Sequence changes in a 75-residue minibinder against a bacterial NAD(+) diphosphatase

The target is NAD(+) diphosphatase from Bacillota; the sequence shown may be one domain of it.

Target sequence: MVCPTCGRRIYPRIIPAVIVGVTDGDRLLLTRYNRPGAYHALVAGFTEIGETLEETVRREVKEETGLDVEHVRYYKSQPWGIVDDLLAGFFCDVTGDTEIRMDDRELKEAVWTRREDIDGQPDNFSLTNEMMMLFKAGLEPKWRPESWMGFKT
Starting binder sequence: SGHAEREALRLMAKSLREYNPDDPDVRRLISEIEAVMRQGPTREAVIELFRRFYRLLQYSPHVYEPAKFFIKYYA

Structure prediction before any mutation:
Amino acid sequence: MVCPTCGRRIYPRIIPAVIVGVTDGDRLLLTRYNRPGAYHALVAGFTEIGETLEETVRREVKEETGLDVEHVRYYKSQPWGIVDDLLAGFFCDVTGDTEIRMDDRELKEAVWTRREDIDGQPDNFSLTNEMMMLFKAGLEPKWRPESWMGFKT
Amino acid sequence: SGHAEREALRLMAKSLREYNPDDPDVRRLISEIEAVMRQGPTREAVIELFRRFYRLLQYSPHVYEPAKFFIKYYA
């Protein structure tokens, strides 16, 4: 893309967004707008300048739910076809207090949900729904210390 | 159900009013959102309105709440 005024090349800006499965053992943190008929979803948000994606994960979870997390682990990325952006899916584990603290004014709720109780979203092609179903099936990436020998086997 | 479609429209209209309610492009987009709401929103119409919304507000903090909703329910 070339600026029509100055002729310089313009590179499209991509602001990565994260989608986060927060786990407490066999429970997944689900969020929902507190409106009739709303479906469950996951914590999500945009990266701010100067953050790693892992820092974005921790910040967004803290902002939306008051929870502290650790063991941030990548699942997959996906181009966001609606707009020119990139989505990155992560899982992480809650640490310390598991009490959820939401801002009541945002008409949102969050709940710890056992694997068997997870209902998917109607749109089974979303990364959000994929991650929810992956956790339900027990197939989510789990925290492992890095092992260079494990990459070969 | 159409719940996600109606909520997406509501959030976009709210952000547009907070951003700049006197801007003609903002007023036109709000008017179109309200019309789609009355006619029974389809997923496709909502996605098209979101593309225009995002293009208009992408450099404003008012983009974030509707965009987060779209990540959760349309991504």
């Amino acid at each position: 893309m070339v600026c029509p005024t100055c002729g310089r090349r313009i590179y499209p800006r991509i602001i990565p967004a994260v989608i986060v499965g927060v786990t407490d053992g066999d429970r997944l943190l689900l969020t929902r707008y507190n409106r009739p008929g709303a479906y469950h979803a996951l914590v999500a948000g945009f990266t701010e300048i100067g953050e790693t994606l892992e820092e974005t994960v921790r910040r967004e979870v803290k902002e939306e739910t008051g929870l502290d997390v650790e063991h941030v682990r990548y699942y997959k990325s996906q181009p966001w076809g609606i707009v020119d952006d990139l989505l990155a899916g992560f899982f992480c584990d809650v640490t310390g207090d598991t009490e959820i603290r939401m801002d009541d004014r945002e008409l949102k709720e969050a709940v710890w949900t056992r694997r068997e109780d997870i209902d998917g979203q109607p749109d089974n092609f979303s990364l959000t729904n994929e991650m929810m179903m992956l956790f339900k099936a027990g197939l989510e990436p789990k925290w492992r210390p890095e092992s260079w020998m494990g990459f070969k086997t | 159900s159409g719940h996600a479609e109606r909520e997406a429209l509501r959030l976009m209209a709210k952000s547009l009013r907070e951003y700049n309610p006197d801007d003609p492009d903002v007023r036109r987009l709000i008017s179109e959102i309200e019309a789609v709401m009355r006619q029974g929103p389809t997923r496709e119409a909502v996605i098209e309105l979101f593309r225009r919304f995002y293009r208009l507000l992408q450099y404003s903090p008012h983009v974030y709440e509707p965009a987060k909703f779209f990540i959760k329910y349309y991504a």

The structures described here, and every verdict of better or worse binding, come from computation and not from binding experiments.

The first round makes two changes to the starting design, Y59G and I71L. The Y59G, I71L variant binds the target better, probably, by a plain predicted margin, and it becomes the best design so far. In the binder's loop before helix 4, Y59 lies against the target's R13, and G59 gives that contact up. In helix 4, I71 sits among the target's I19, A44, F46, W80 and L87; L71 keeps A44, F46 and W80, and exchanges I19 and L87 for A17 and G45. The binder's Y54 also gains an H-bond to the target's D85. Leucine's differently branched side chain may suit this greasy pocket, but the two changes are not separated.

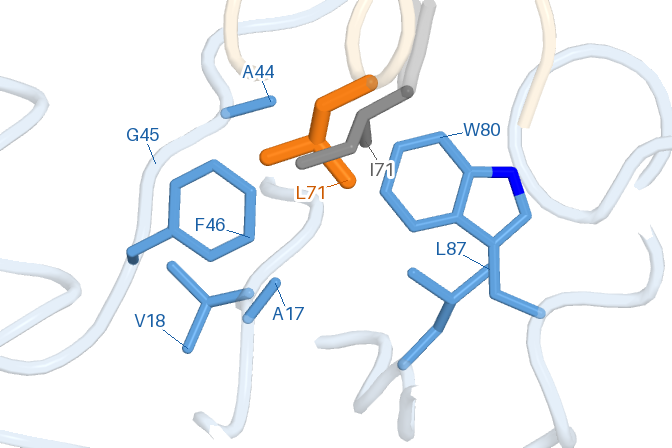
Close-up of I71L, with the old side chain in gray, the new one in orange and the target's residues, including A17, A44, F46, W80 and L87, in blue. Here and below, any dashes link polar atoms that lie close in one sampled model; the text follows the consensus of the predictions, so the two can differ.

The next round pairs L71I with Y73F, both in helix 4. So, the L71I, Y73F variant versus the best design so far: the variant is predicted to bind more weakly, and it is set aside. I71 returns to the I19 and L87 side of the pocket, losing A17 and G45. Y73 lies on the target's Y33, Y39 and A41, and its side chain H-bonds to the backbone of Y33. F73 keeps the packing but has no hydroxyl to make that bond. Either change could contribute to the loss.

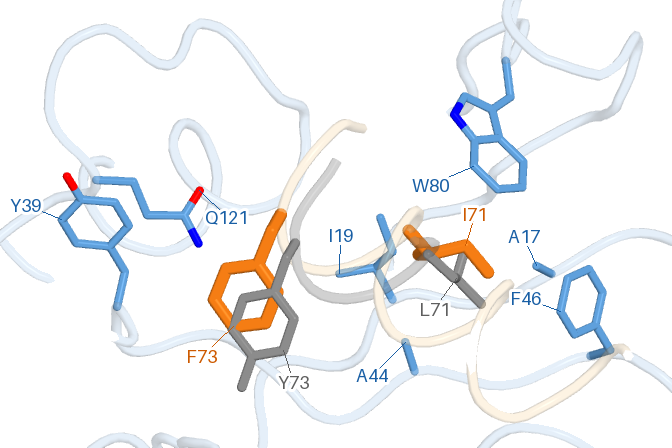
Close-up of L71I and Y73F, with the target's A17, I19, Y39, A44, F46 and W80.

Q58D, in the loop before helix 4, and K72E, in helix 4, are tried together. The short version for Q58D, K72E: likely worse binding, by prediction, so the best design so far stands. D58 forms a salt bridge with the target's R13, where Q58 has only a marginal contact. K72, however, has a salt bridge with the target's E64 and H-bonds to T31 and the backbone of L42. E72 loses all of these; it gains a salt bridge with K108 and an H-bond to Y33, but its negative charge now lies near E64. That repulsion probably outweighs the gains.

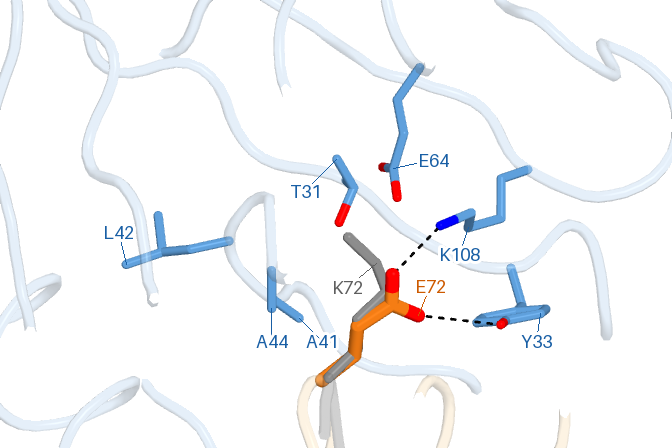
Close-up of K72E, with the target's T31, Y33, L42, E64 and K108.

Another round combines F50Y in helix 3 with Y73H in helix 4. Entry F50Y, Y73H — predicted effect: unfavorable for binding, and neither change is kept. F50 packs on the target's W80, I82 and V83, and Y50 loses W80. H73 keeps its backbone H-bond to Y39 and some packing there, but loses the tyrosine's contacts with Y33 and A41 and its side-chain H-bond to the backbone of Y33. The smaller, more polar histidine probably fills this site less well, though the tyrosine at position 50 may also cost something.

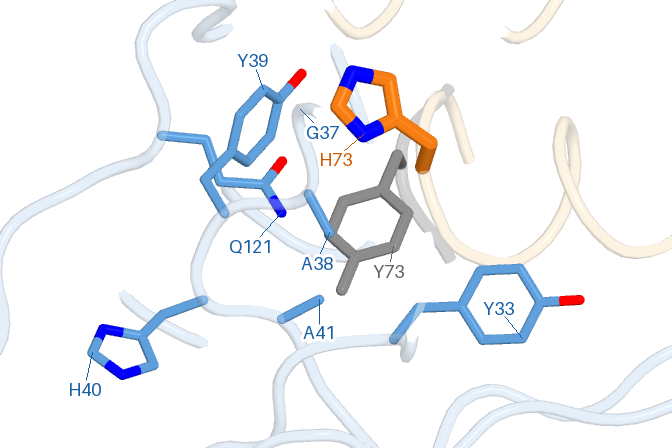
Close-up of Y73H, with the target's Y33, A38, Y39 and A41.

Y54F in helix 3 is joined by A75M at the binder's C-terminus. Introducing Y54F and A75M into the binder lowers its predicted affinity for the target by a large margin, and the best design so far is unchanged. F54 still packs on the target's V83 but cannot make the H-bond that Y54 makes to D85. A75 packs on W80 and L87 and pairs backbone to backbone with L127 and T128; M75 keeps W80 but exchanges that pairing for a single backbone H-bond to S126. The bulkier end residue may disturb the pairing, but the share of each change is unknown.

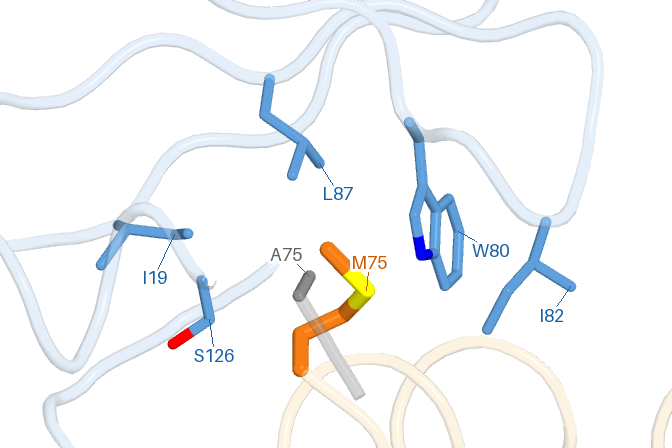
Close-up of A75M, with the target's W80, I82, L87 and S126.

Two neighbors early in helix 4 change next: V63F and Y64K. The V63F, Y64K variant binds the target better, probably, with a plain predicted gain, and both changes are carried forward. V63 makes no steady contact, while F63 packs on the target's F46. Y64 had been the residue packing there; K64 instead forms a salt bridge with the target's E63, although the target's R59, of like charge, is close by. The pair thus keeps an aromatic contact with F46 and adds a charge pairing, a plausible reason for the gain.

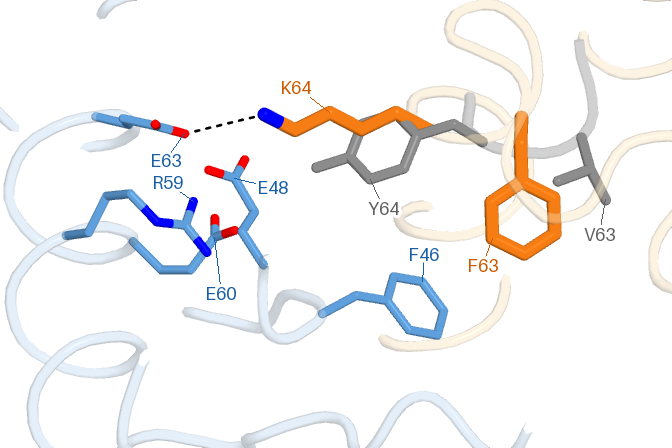
Close-up of Y64K and V63F, with the target's F46, E48, R59, E60 and E63.

R43F and F50E both fall in helix 3. So, the R43F, F50E variant versus the best design so far: the variant is predicted to bind far more weakly, and it is dropped. R43 has a salt bridge with the target's D123, and F43 has no steady contact. F50's packing on W80, I82 and V83 shrinks to a marginal touch on V83 with E50. A charged side chain is a poor match for that hydrophobic patch, so E50 is a likely contributor alongside the lost salt bridge.

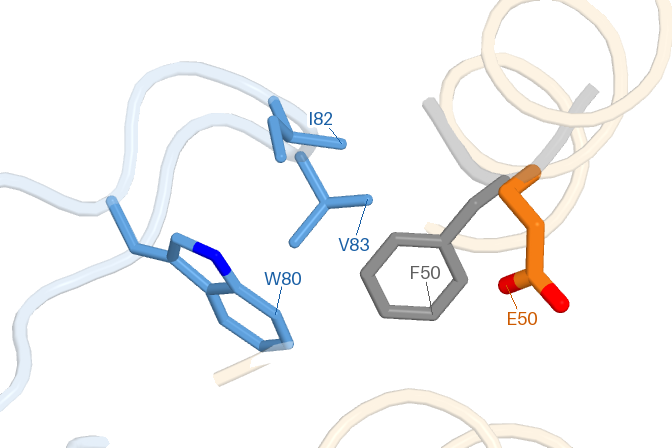
Close-up of F50E, with the target's W80, I82 and V83.

At the start of helix 1, H3A is combined with A4I. The short version for H3A, A4I: likely better binding, a plain predicted improvement that makes this the best design so far. H3 has only a marginal contact with the target's P36, whereas A3 rests on G37. A4 has no steady contact, and I4 packs on A38 and Y39. The binder's K64 also moves its salt bridge from the target's E63 to E48. The added nonpolar contact from I4 is a reasonable explanation, though the changes arrive together.

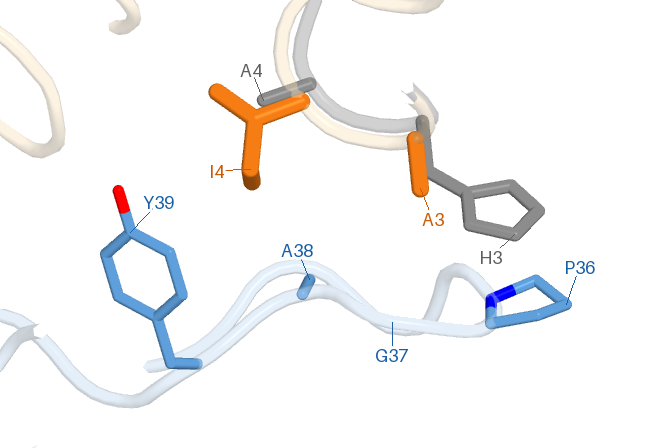
Close-up of H3A and A4I, with the target's P36, G37, A38 and Y39.

The following round changes F63M in helix 4 and Y74H in the C-terminal loop. Entry F63M, Y74H — predicted effect: unfavorable for binding, and the best design so far is retained. M63 loses the packing that F63 has on the target's F46. H74 keeps the backbone H-bond to W80 that Y74 makes, so its contacts show little reason for a loss. The missing aromatic contact at position 63 is the likelier cause.

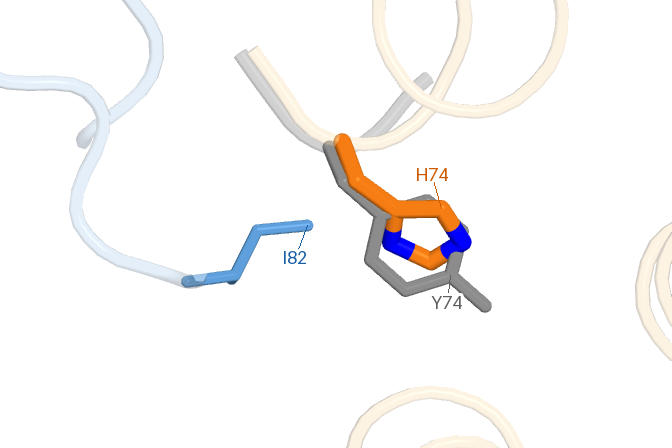
Close-up of Y74H, with the target's I82.

I4A in helix 1 comes with K64Y in helix 4. Introducing I4A and K64Y into the binder lowers its predicted affinity for the target, and both are rejected. A4 gives up the contacts of I4 with A38 and Y39, and the neighboring A3 loses G37. Y64 packs on the target's F46 again, but the salt bridge between K64 and E48 is gone. Lost nonpolar contact and lost charge pairing are both plausible reasons.

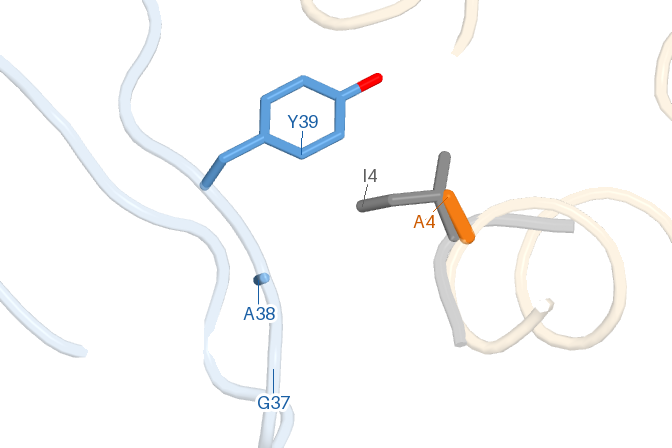
Close-up of I4A, with the target's G37, A38 and Y39.

R55P, in helix 3, is tested with Q58R, in the loop that follows. The R55P, Q58R variant binds the target about equally, probably; with no predicted gain, it does not replace the best design so far. R55 only grazes the target's M1, and P55 has no steady contact. R58 keeps the side-chain H-bond that Q58 makes to the backbone of R13 and adds packing on R13 and I15. It also places like charge near R13, which may offset the extra packing.

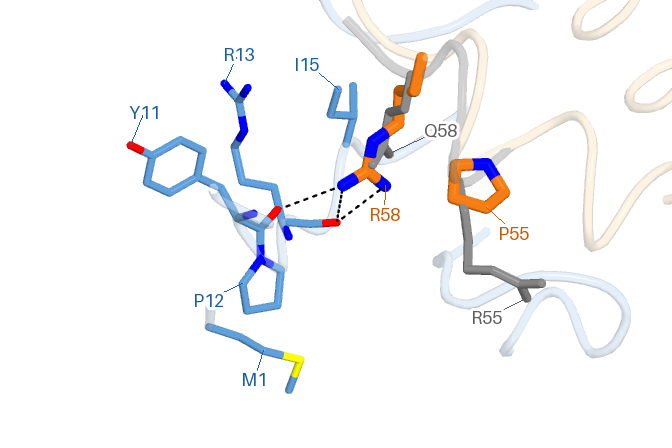
Close-up of Q58R and R55P, with the target's M1, R13 and I15.

S1A at the N-terminus accompanies A67Y in helix 4. So, the S1A, A67Y variant versus the best design so far: the variant is predicted to bind more weakly, and it is not kept. S1 has only a slight contact with G37, which A1 loses. Y67 retains A67's packing on F46 and adds W80 and an H-bond to D85. Those gains don't explain the result, but L71 loses F46 and K68 loses A44, so the large tyrosine may be crowding its neighbors.

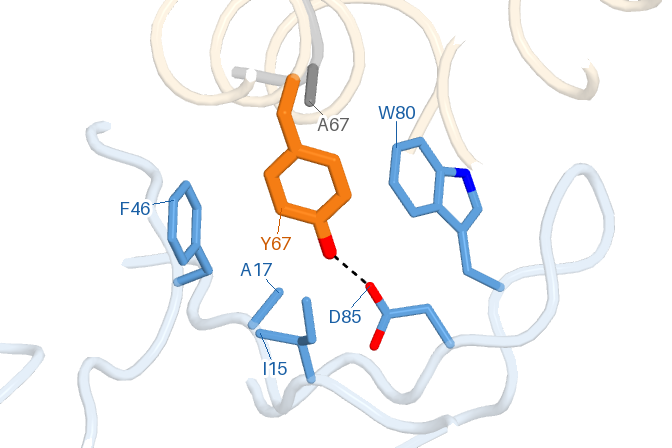
Close-up of A67Y, with the target's A17, F46, W80 and D85.

R55F in helix 3 is paired with F70Q in helix 4. The short version for R55F, F70Q: likely worse binding, by a large predicted margin, and the best design so far stays. F55 trades a marginal contact with M1 for one with V83. Q70 still lies on the target's W80, as F70 does, but it is a polar side chain in place of an aromatic one, probably a weaker partner for the tryptophan. The backbone H-bond from the binder's Y74 to W80 also disappears.

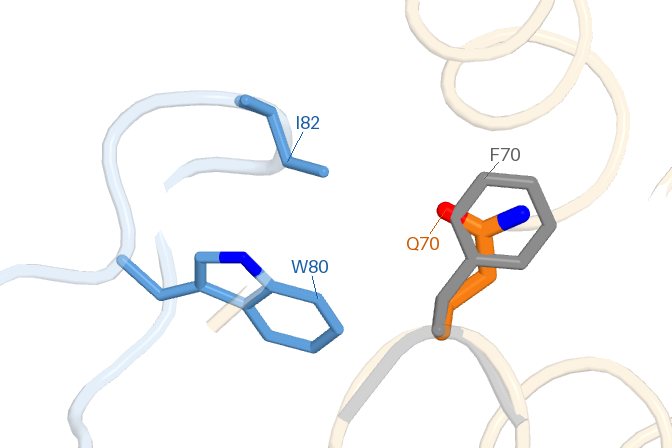
Close-up of F70Q, with the target's W80 and I82.

Two charge-conserving changes follow, E7D in helix 1 and R51K in helix 3. Entry E7D, R51K — predicted effect: unfavorable for binding, so neither is adopted. D7 keeps both the packing and the salt bridge that E7 has with the target's R35. K51 still packs on I82 but loses R51's side-chain H-bond to the backbone of I82. That lost bond is a likely reason, although A3 and I4 also lose contacts with G37 and Y39.

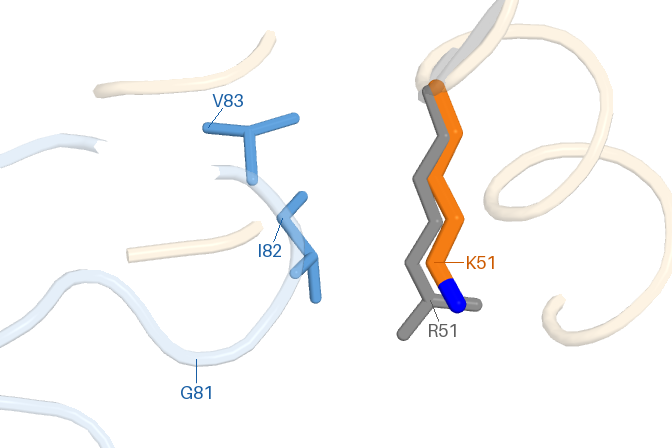
Close-up of R51K, with the target's G81, I82 and V83.

R43K in helix 3 and K72G in helix 4 are made together. Introducing R43K and K72G into the binder lowers its predicted affinity for the target, and the best design so far is unaltered. K43 preserves the salt bridge with D123. G72 retains only the backbone H-bond to Q121; the salt bridge with E64, the H-bonds to T31 and the backbone of L42, and the packing on Y33 and A41 all vanish with the side chain. Those losses probably account for most of the decline.

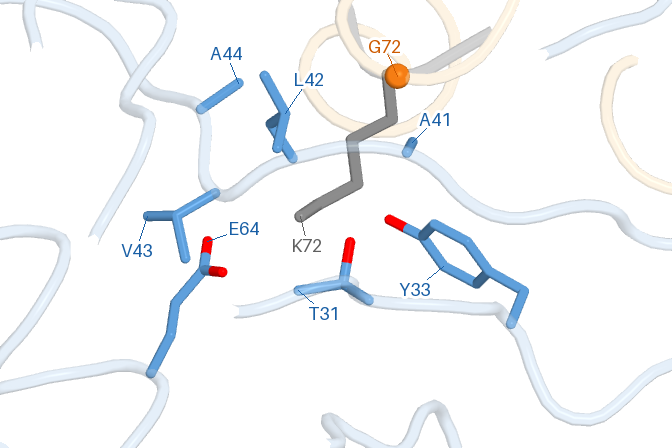
Close-up of K72G, with the target's T31, Y33, A41, L42 and E64.

F69I and L71F both alter helix 4. The F69I, L71F variant binds the target far worse, probably, and is discarded. I69 still packs on the target's Y33, as F69 does, but without an aromatic ring. F71 keeps A17, A44, G45 and W80, gains L87 and loses F46. The larger ring may fit the pocket less well than leucine, but the contact changes are modest beside so large a predicted loss, and don't settle which change matters more.

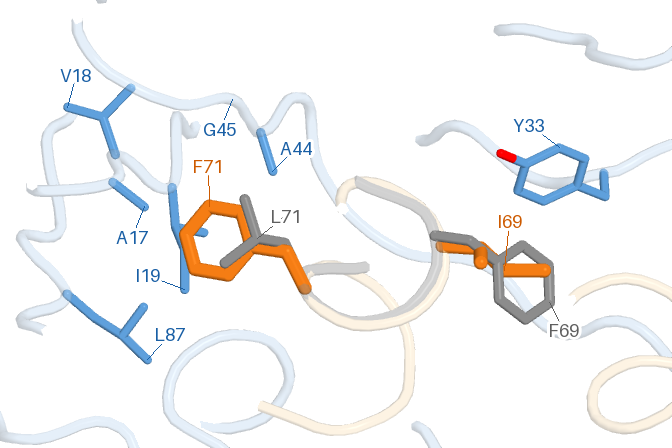
Close-up of L71F and F69I, with the target's A17, Y33, A44, G45 and L87.

R43F returns in helix 3, this time with F63Y in helix 4. So, the R43F, F63Y variant versus the best design so far: the variant is predicted to bind more weakly, and it is passed over. Y63 keeps F63's packing on F46 and adds I15, so its own contacts don't suggest a loss. F43 again lacks the salt bridge with D123, which is the more likely reason.

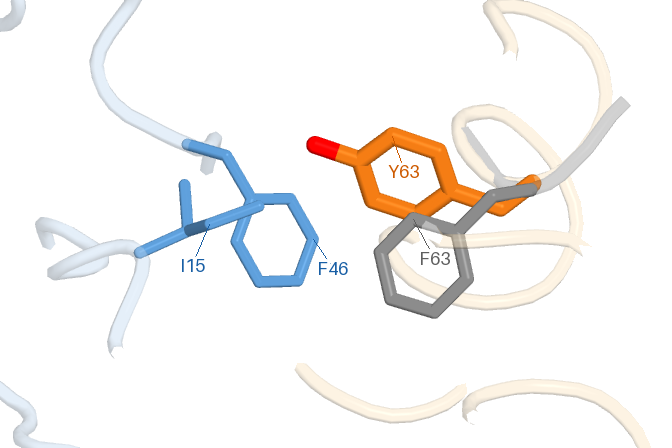
Close-up of F63Y, with the target's I15 and F46.

K68Y and F69L are adjacent changes in helix 4. The short version for K68Y, F69L: likely worse binding, by prediction, and the best design so far remains in place. K68 has salt bridges with the target's E60 and E64 and packs on A44; Y68 trades all of this for packing on Y33. L69 still touches Y33, but without F69's ring. The loss of a positive charge facing two glutamates is the clearest likely cause.

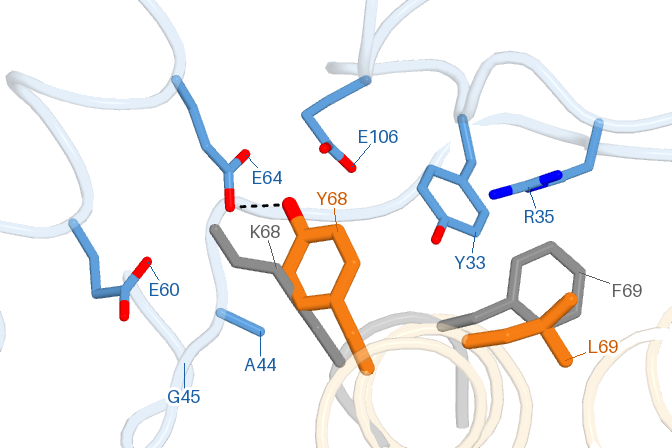
Close-up of K68Y and F69L, with the target's Y33, A44, E60 and E64.

The overall best is therefore the design reached with H3A and A4I. It carries six changes from the start, H3A, A4I, Y59G, V63F, Y64K and I71L, and is predicted to bind far better than the starting design.

Final binder sequence: SGAIEREALRLMAKSLREYNPDDPDVRRLISEIEAVMRQGPTREAVIELFRRFYRLLQGSPHFKEPAKFFLKYYA

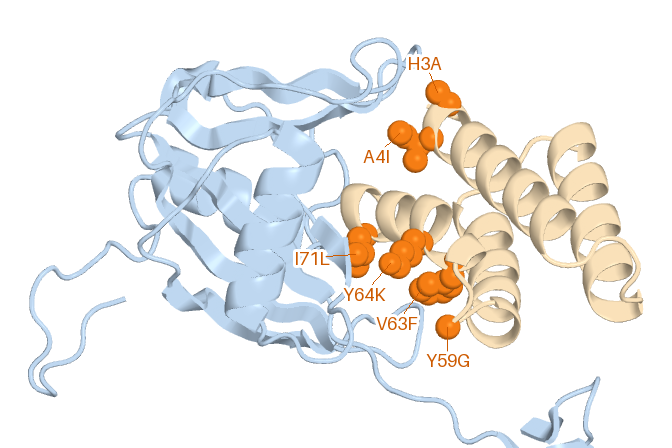
The whole final complex, with the target in pale blue, the binder in pale orange, and the side chains that differ from the start as orange spheres.

Overall, the predictions favor a binder that covers the target's hydrophobic surface and answers the charges around it. Binder position 71 meets A17, A44, F46 and W80, and leucine is favored there over isoleucine or phenylalanine, though each comparison includes a second change. Positions 50 and 70 favor phenylalanine against the W80 region; glutamate at 50 and glutamine at 70 each appear in a variant with a large predicted loss. Phenylalanine at 63 reaches F46, and isoleucine at 4 adds contact with A38 and Y39. Tyrosine at 73 combines packing with an H-bond to the backbone of Y33.

Around this core, lysines at 68 and 72 suit the target's E60 and E64, arginine at 43 suits D123, and lysine at 64 can pair with E48. Arginine at 51 adds an H-bond to the backbone of I82, and tyrosine at 54 one to D85. The small alanine at 75 accompanies backbone pairing with L127 and T128. What the predictions advise against is negative charge near E64, charge or added polarity against W80 and I82, and loss of the salt bridge to D123. Extra contacts alone are no guarantee, as A67Y shows. Because every round joins two changes, these preferences remain inferences about each position, not isolated effects.